Reshaping an antibody Fv against an LprI-like protein

The binder covered a largely helical surface on a lysozyme inhibitor LprI-like N-terminal domain-containing protein from Gammaproteobacteria, where charged and polar side chains lay beside an aromatic patch. All structures and binding effects here were computed, not measured, and may be mistaken.

Target sequence: MYKYLLILSMLPFWAAASDEPINCEQAYTTMDMNTCSAMELKAAQTEMSRYLEASLNQQADDPEVVESIKTAQKDWHNYYTSHCHSVYEKWREGTIRGVMFTSCKTELTKQRTHELWKNFLTFMDDSEPVLPEPEVNQ

Starting Fv: VH: EVQLQQSGAELVKPGASVKLSCKASGYPIIFQDIYWVKQRPGQGPEWIGEIYAVNGVTKFNEKFKSKATLTVDKSSSTAYIQLSSLTSEDSAVYYCSSPTVPDPSANSSGYWGQGTTLTVSS VL: DVVMTQTPKFLLVSAGDRVTITCKASQSIISSLAWYQQKPGQSPKLLIYYASMRHTGVPDRFTGSGYGTDFTFTISAVQAEDLAVYFCQQYNDDTWTFGGGTKLEIK

Structure prediction before any mutation:
């Protein structure tokens, strides 16, 4: 009796929690795909922040370069926001609209991380980079 | 520019539930992460959780997982926190917050609402 | 969970004094640390991010330093308008943890 009542009280799907772990390689439902794409975006954003911080620290003796990197990051963020809004609008008829928007953000974030690495965390003489080459999209 | 406008102060009785709002302007809320923070007088802030507005995905501080429910209404550009089974320990100022530009990491924030004071009084 | 231990809890200083506040993380957060100023009755205001980077419009007298677990926030010459509570925040993972705060008063 109580077990069935508890199950029924979970009808609001925004608040519903699954007892089973999400398998992101086999995510079929829109809810599972949304969860997995949000996790991937969060991981990509965290990685970009690590590479941005390393880039700023590598250039710390040159305030002009530091300020230029900050400006570029701000401009990149504005571009990434606008571009992924366009992807969101393109997918207005689909139930995967949120997944497509989120994946757009993830792709651009990974690309930006690689640009930071390439330009600020490598050396002309092929010395070991400050951080490993980051993974970019397939 | 993002602006976050929170609902007015609430006075409620123990055992009740309350729903506090956070309206975004400047950017559609659908494209934002909204963080919720609790601050009791004389104490540092506590993170409650976040909601990724485009798809409603949430993440909670384990301490608040059974206390708080986070939702977004896309049409009104408003995020909500619902607090259930209120006790005097829930009396606090509640803030909503969104990450800043130029730091897009979503893990730091320069945009804060003005806060909503919740008083739970018997 | 990352625990942020902030000291001191209270400072009473004169205008022009140098103020130092510390935060210690229970595990490495690299440089993912922010410092906030909160004036009475106001929401927090971001001062420092990435441990040492001043947010736009923040005066030069506010500085931050540190890496890993030990972080320092300094006001080089305190002014009357700096009366506030200051606290640190870690954001190294997908959670936020705050220090307990330091109340700064000017005599």
């Amino acid at each position: 009796m109580y077990k069935y009542l508890l199950i029924l009280s979970m009808l609001p799907f925004w608040a519903a929690a699954s007892d089973e772990p999400i398998n992101c390689e086999q995510a079929y439902t829109t809810m599972d795909m949304n969860t997995c794409s949000a996790m991937e975006l969060k991981a990509a954003q965290t990685e970009m922040s690590r590479y941005l911080e390393a880039s700023l620290n590598q250039q710390a003796d040159d305030p002009e370069v530091v300020e230029s990197i900050k400006t570029a990051q701000k401009d990149w963020h504005n571009y990434y926001t606008s571009h992924c809004h366009s992807v969101y609008e393109k997918w207005r008829e689909g139930t995967i609209r949120g997944v497509m928007f989120t994946s757009c953000k993830t792709e651009l974030t990974k690309q930006r991380t690689h640009e930071l690495w390439k330009n600020f965390l490598t050396f002309m003489d092929d010395s070991e980079p400050v951080l490993p080459e980051p993974e970019v999209n397939q | 520019e993002v602006q976050l406008q929170q609902s007015g102060a609430e006075l409620v009785k123990p055992g009740a539930s309350v729903k506090l709002s956070c309206k975004a302007s400047g950017y559609p809320i659908i494209f934002q992460d909204i963080y919720w923070v609790k601050q009791r007088p004389g104490q540092g802030p506590e993170w409650i959780g976040e909601i990724y507005a485009v798809n409603g995905v949430t993440k909670f501080n384990e301490k608040f997982k059974s206390k708080a429910t986070l939702t977004v209404d896309k049409s009104s550009s408003t995020a909500y926190i619902q607090l259930s089974s209120l006790t005097s320990e829930d009396s606090a100022v509640y803030y909503c917050s969104s990450p800043t530009v130029p730091d897009p990491s979503a893990n730091s924030s320069g945009y804060w609402g003005q806060g909503t004071t919740l008083t739970v009084s018997s | 969970d990352v625990v942020m231990t902030q000291t001191p809890k209270f400072l009473l200083v004169s205008a022009g004094d140098r103020v130092t506040i510390t935060c210690k993380a229970s595990q490495s957060i690299i440089s993912s640390l922010a410092w906030y100023q909160q004036k009475p009755g106001q929401s927090p205001k971001l001062l420092i991010y990435y441990a040492s980077m001043r947010h736009t419009g923040v005066p030069d007298r506010f500085t931050g330093s540190g890496y890993g677990t030990d972080f320092t926030f300094t006001i080089s010459a305190v002014q009357a308008e700096d009366l506030a509570v200051y606290f640190c925040q870690q954001y190294n993972d997908d959670t936020w943890t705050f220090g307990g705060g330091t109340k700064l008063e000017i005599k």

Numbering ran sequentially along each chain, not by an antibody scheme. Residues labelled heavy-chain or light-chain belong to the binder, and all others to the target. Each round was compared with the incumbent, the best design so far.

Round 1 introduced heavy-chain I30V/V101P/A106P, and predicted affinity came out ahead of the starting design. In a shifted pose, heavy-chain Val30 still rested on Tyr88. In CDR-H3, where the old side chains had only grazed the target, heavy-chain Pro101 settled against His77 and Thr81, and heavy-chain Pro106 against Gln45. Proline restricts a loop while offering a compact packing surface, which may have helped. This variant became the incumbent.

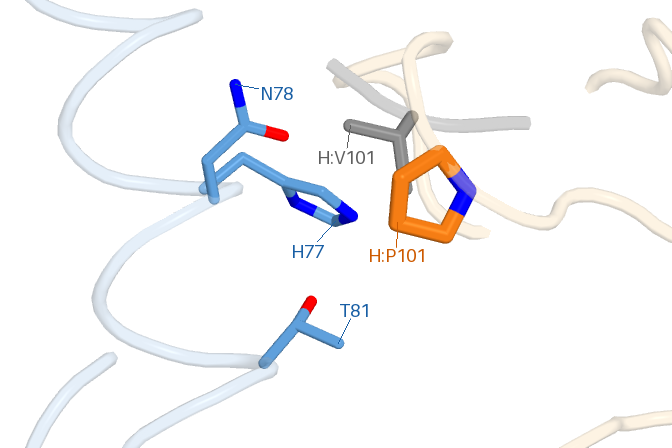
Heavy-chain V101P near His77, Asn78 and Thr81, with the old binder laid onto the new pose; in the close-ups, old side chains are gray, new ones orange and target residues blue. Throughout, dashed lines are the polar contacts of just the one model drawn; the discussion ignores those that don't recur across predictions.

Round 2 brought heavy-chain Y52E/P102T/P104G and light-chain W96E, which in silico raised affinity. Heavy-chain Gly104 made a backbone hydrogen bond to His77 and heavy-chain Thr102 lay against Asn78, where prolines had hardly reached the target. As the pose moved, heavy-chain Pro101 bonded to Thr81 through its backbone and light-chain Ser32 to Ser49. Heavy-chain Glu52 gave up the tyrosine's hold on Ala38 and Thr102, while light-chain position 96 still had no steady contact. Lys42 lost its bonds to heavy-chain Asp33, Tyr35 and Glu50. A better-seated CDR-H3 may have outweighed these losses, and the whole set was carried forward.

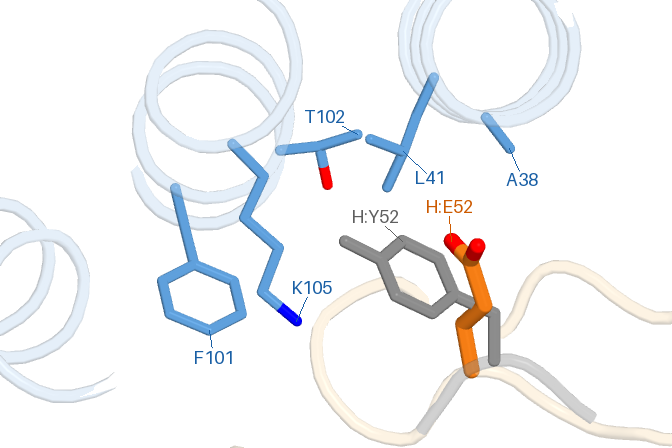
Heavy-chain Y52E near Ala38, Leu41, Phe101, Thr102 and Lys105.

In round 3, heavy-chain K59R with light-chain Y50P/S52M/D93S was predicted to impair binding. The pose shifted, and heavy-chain Arg59 brought its positive charge close to Lys42. Light-chain Pro50 met Glu53 in place of Ser49 and Leu52, light-chain Met52 merely brushed Asn57, and position 93 of that chain lost its backbone bond to Lys42. Repulsion and lost packing were both plausible causes, so no single swap could be blamed. The incumbent stayed.

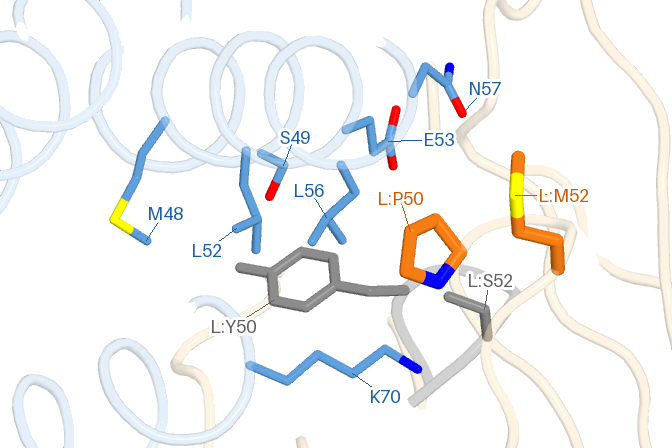
Light-chain Y50P/S52M near Ser49, Leu52, Glu53, Asn57 and Lys70.

Round 4 tested light-chain S32D alone, and its computed affinity exceeded the incumbent's. Both side chains hydrogen-bonded to Ser49, but a carboxylate is a stronger acceptor than a hydroxyl, which may explain the gain. Elsewhere, heavy-chain Pro106 reached His77 and heavy-chain Asn107 bonded to Gln45. The backbone of light-chain Asn92 switched from Thr46 to Lys42, which light-chain Asp93 released. This became the new incumbent.

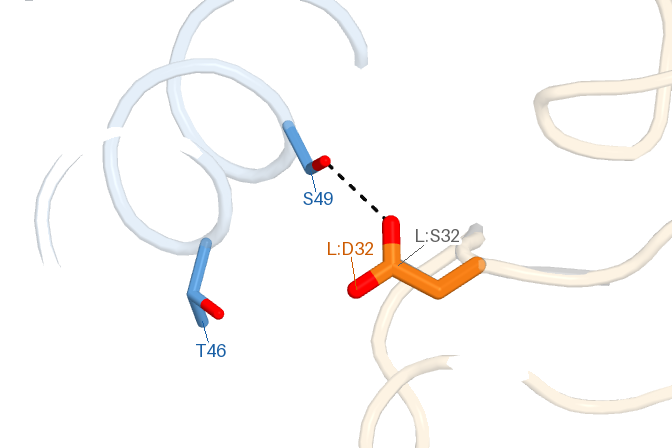
Light-chain S32D near Thr46 and Ser49.

Round 5 combined heavy-chain Y27W/F31L/G104D with light-chain D94N, and modelled affinity fell steeply. The variant could not be placed reliably on the target, so its contacts were unknown. The swaps had removed the ring of heavy-chain Phe31, which lay against His85, Tyr88 and Phe101, and the flexible glycine that bonded to His77. Either might have mattered, and the set was dropped.

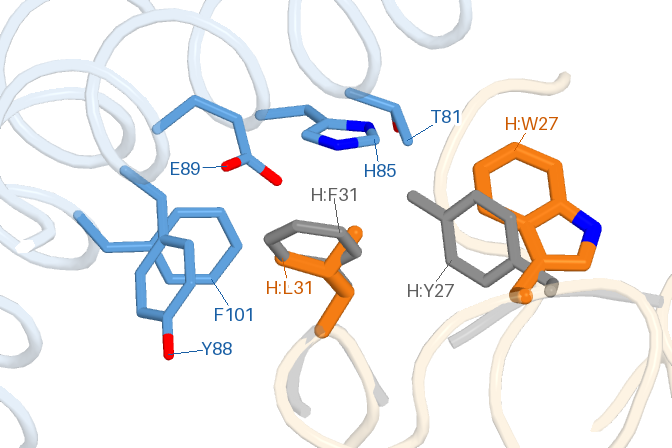
Heavy-chain F31L/Y27W, laid onto the earlier design's pose, near Thr81, His85, Tyr88 and Phe101.

In round 6, light-chain H55Y was predicted to make little difference to binding. Neither ring at this CDR-L2 position touched the target consistently, and losing the bond from heavy-chain Asn107 to Gln45 had no evident cost. The incumbent remained.

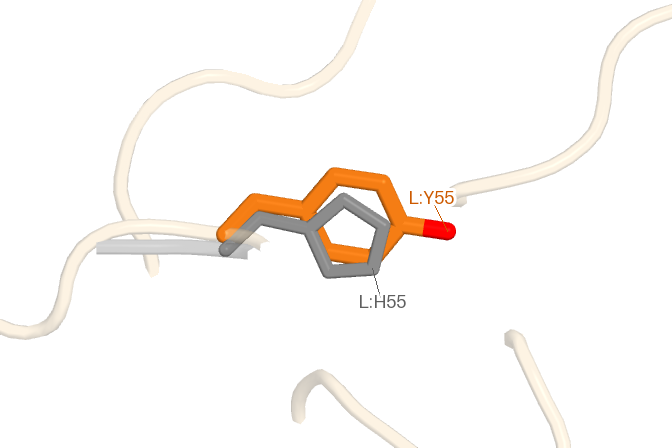
Light-chain H55Y, with no target residue close enough to draw.

Round 7 tried light-chain Y91K, whose predicted affinity trailed the incumbent's. This CDR-L3 tyrosine had bonded to Lys42 through its backbone, whereas the lysine set one positive charge beside another, a likely source of repulsion. The neighboring light-chain Asn92 also let go of Lys42, although heavy-chain Glu50 regained its salt bridge there. The swap was discarded.

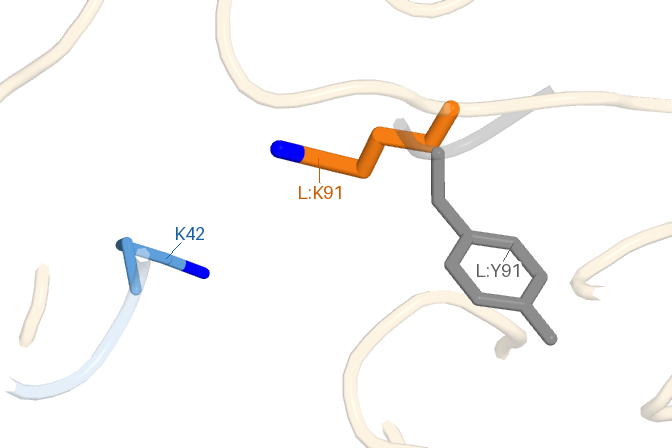
Light-chain Y91K near Lys42.

Round 8 joined heavy-chain T102S to light-chain D32S/N92S/E96W, which in silico lowered affinity sharply. Light-chain Ser32 did not keep the bond to Ser49, and light-chain Ser92 only skimmed Thr46 instead of holding Lys42. The other swaps changed little direct contact. The result fitted the earlier preference for aspartate opposite Ser49 without isolating it, and nothing was kept.

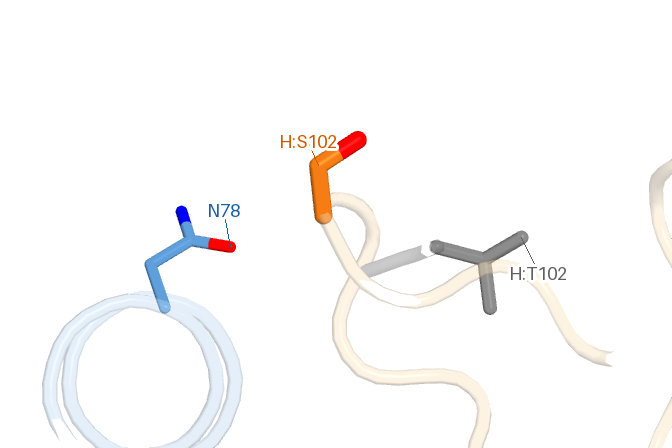
Heavy-chain T102S near Asn78.

In round 9, heavy-chain D33E was expected to leave binding about the same. The aspartate had no lasting contact, while the longer glutamate formed a salt bridge with Lys105. Such a pair may barely repay the cost of shedding water and fixing flexible side chains. The incumbent stood.

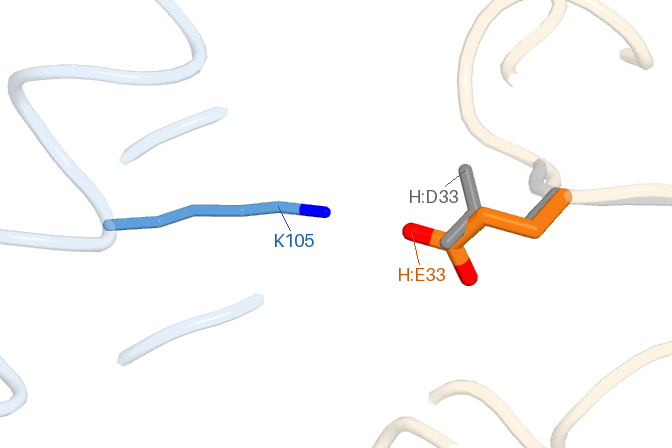
Heavy-chain D33E near Lys105.

Round 10 paired heavy-chain N107Y with light-chain I30Y/S52Y/D93L, and computed affinity came out far behind. Heavy-chain Tyr107 kept the bond to Gln45 and leaned on Lys42, while light-chain Tyr30 still met Arg50. Light-chain Tyr52 traded a backbone bond to Lys70 for packing on Glu53, and light-chain Asn92 lost Lys42. The added bulk may have disturbed the fit, and the variant was set aside.

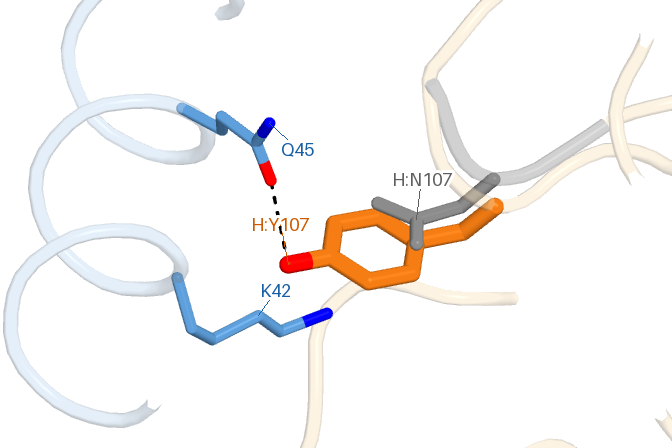
Heavy-chain N107Y near Lys42 and Gln45.

Round 11 made the single swap light-chain Y50W, and modelled affinity dropped a long way. The tyrosine had rested on Leu52, and the tryptophan added Met48, Gln73 and a hydrogen bond to Ser49. However, light-chain Met53 left Lys74, and light-chain Asn92 moved from Lys42 to Thr46. The larger ring perhaps gained contacts at its neighbors' expense. Tyrosine was retained.

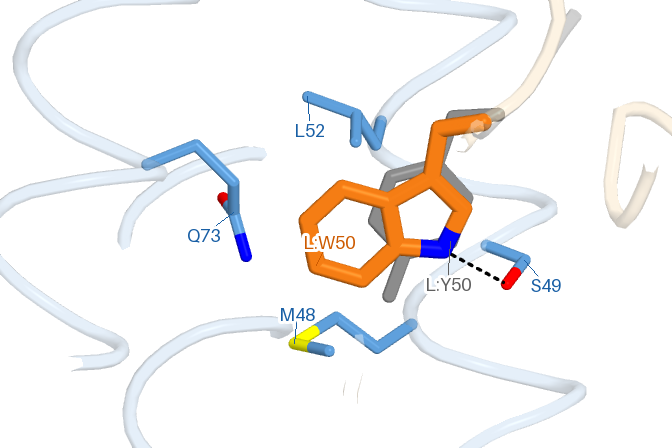
Light-chain Y50W near Met48, Ser49, Leu52 and Gln73.

In round 12, heavy-chain F31D/T102I/N107H with light-chain R54Y was predicted to impair binding severely. Heavy-chain Asp31 hydrogen-bonded to His85 but abandoned Tyr88 and Phe101, while the other swaps largely preserved their contacts. Light-chain Asn92 again lost Lys42. Putting a charge where a ring had covered the aromatic patch was the likeliest problem, though it was not tested alone. The incumbent was unchanged.

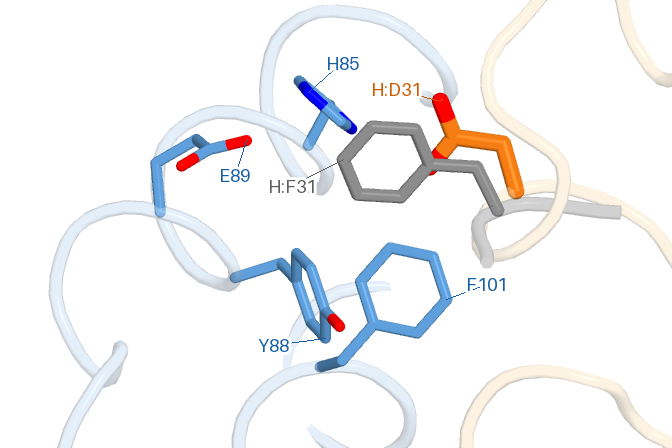
Heavy-chain F31D near His85, Tyr88, Glu89 and Phe101.

Round 13 tested light-chain Y49M/S52H/D93P, whose predicted affinity fell far short of the incumbent's. Light-chain Met49 pressed against Lys74, and light-chain His52 bonded to Glu53 in place of Lys70. Light-chain Pro93 may have distorted CDR-L3, since light-chain Tyr91 and Asn92 both lost their backbone bonds to Lys42. The set was rejected.

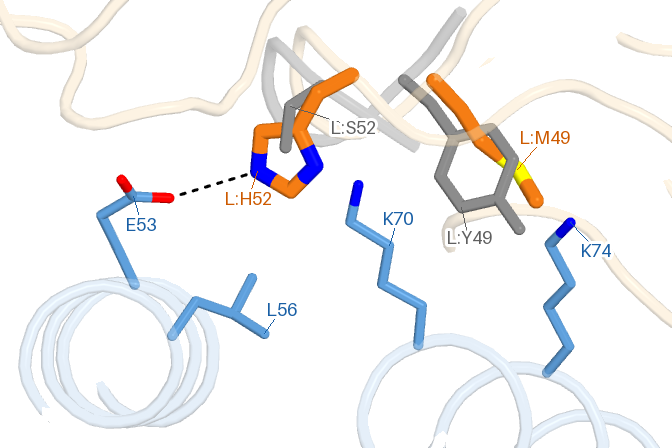
Light-chain S52H/Y49M near Glu53, Leu56, Lys70 and Lys74.

Round 14 tried light-chain Y49V, which in silico reduced affinity greatly. This framework tyrosine had only grazed Lys74, so its own contact could not explain the drop. With valine, light-chain Ser31 left Glu53 and light-chain Asn92 left Lys42, suggesting that the ring had supported the binding loops. The swap was not kept.

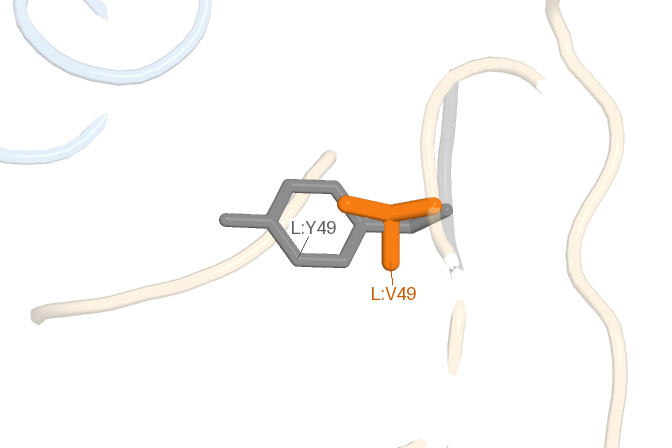
Light-chain Y49V, with the old binder laid onto the new pose and no target residue close enough to draw.

The best design was therefore the round 4 variant, carrying heavy-chain I30V/Y52E/V101P/P102T/P104G/A106P and light-chain S32D/W96E. Its interface was modelled with confidence, and its predicted binding was far better than at the start.

Final Fv: VH: EVQLQQSGAELVKPGASVKLSCKASGYPIVFQDIYWVKQRPGQGPEWIGEIEAVNGVTKFNEKFKSKATLTVDKSSSTAYIQLSSLTSEDSAVYYCSSPTPTDGSPNSSGYWGQGTTLTVSS VL: DVVMTQTPKFLLVSAGDRVTITCKASQSIISDLAWYQQKPGQSPKLLIYYASMRHTGVPDRFTGSGYGTDFTFTISAVQAEDLAVYFCQQYNDDTETFGGGTKLEIK

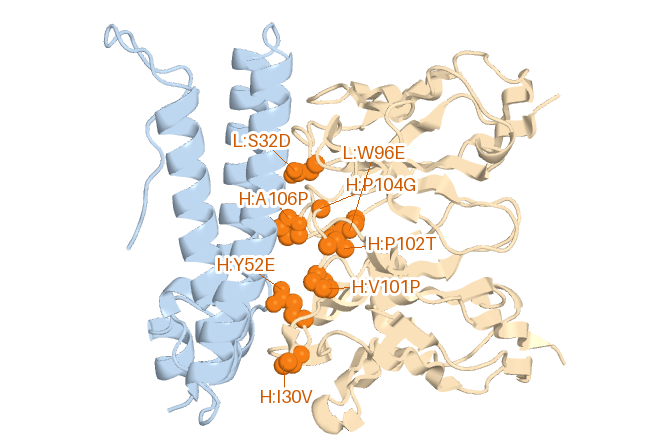
The final complex, with the target pale blue, the binder pale orange and side chains that differ from the start as orange spheres.

The predictions favored a hydrophobic cover for His85, Tyr88 and Phe101, supplied by heavy-chain Phe31 with Val30 and Val54. Along Gln45 and His77, they favored a compact CDR-H3 with heavy-chain Pro101, Gly104 and Pro106, although these arrived alongside other swaps. In the light chain, they favored an acidic Asp32 opposite Ser49, tyrosine at position 50 against Leu52, and a supporting tyrosine at position 49. The best design also held Lys42 through the backbone of light-chain Tyr91 and Asn92, and Lys70 and Lys74 through that of CDR-L2. The predictions argued against placing positive charge near Lys42, adding bulk at light-chain position 50, or loosening these backbone bonds, even in exchange for new side-chain contacts.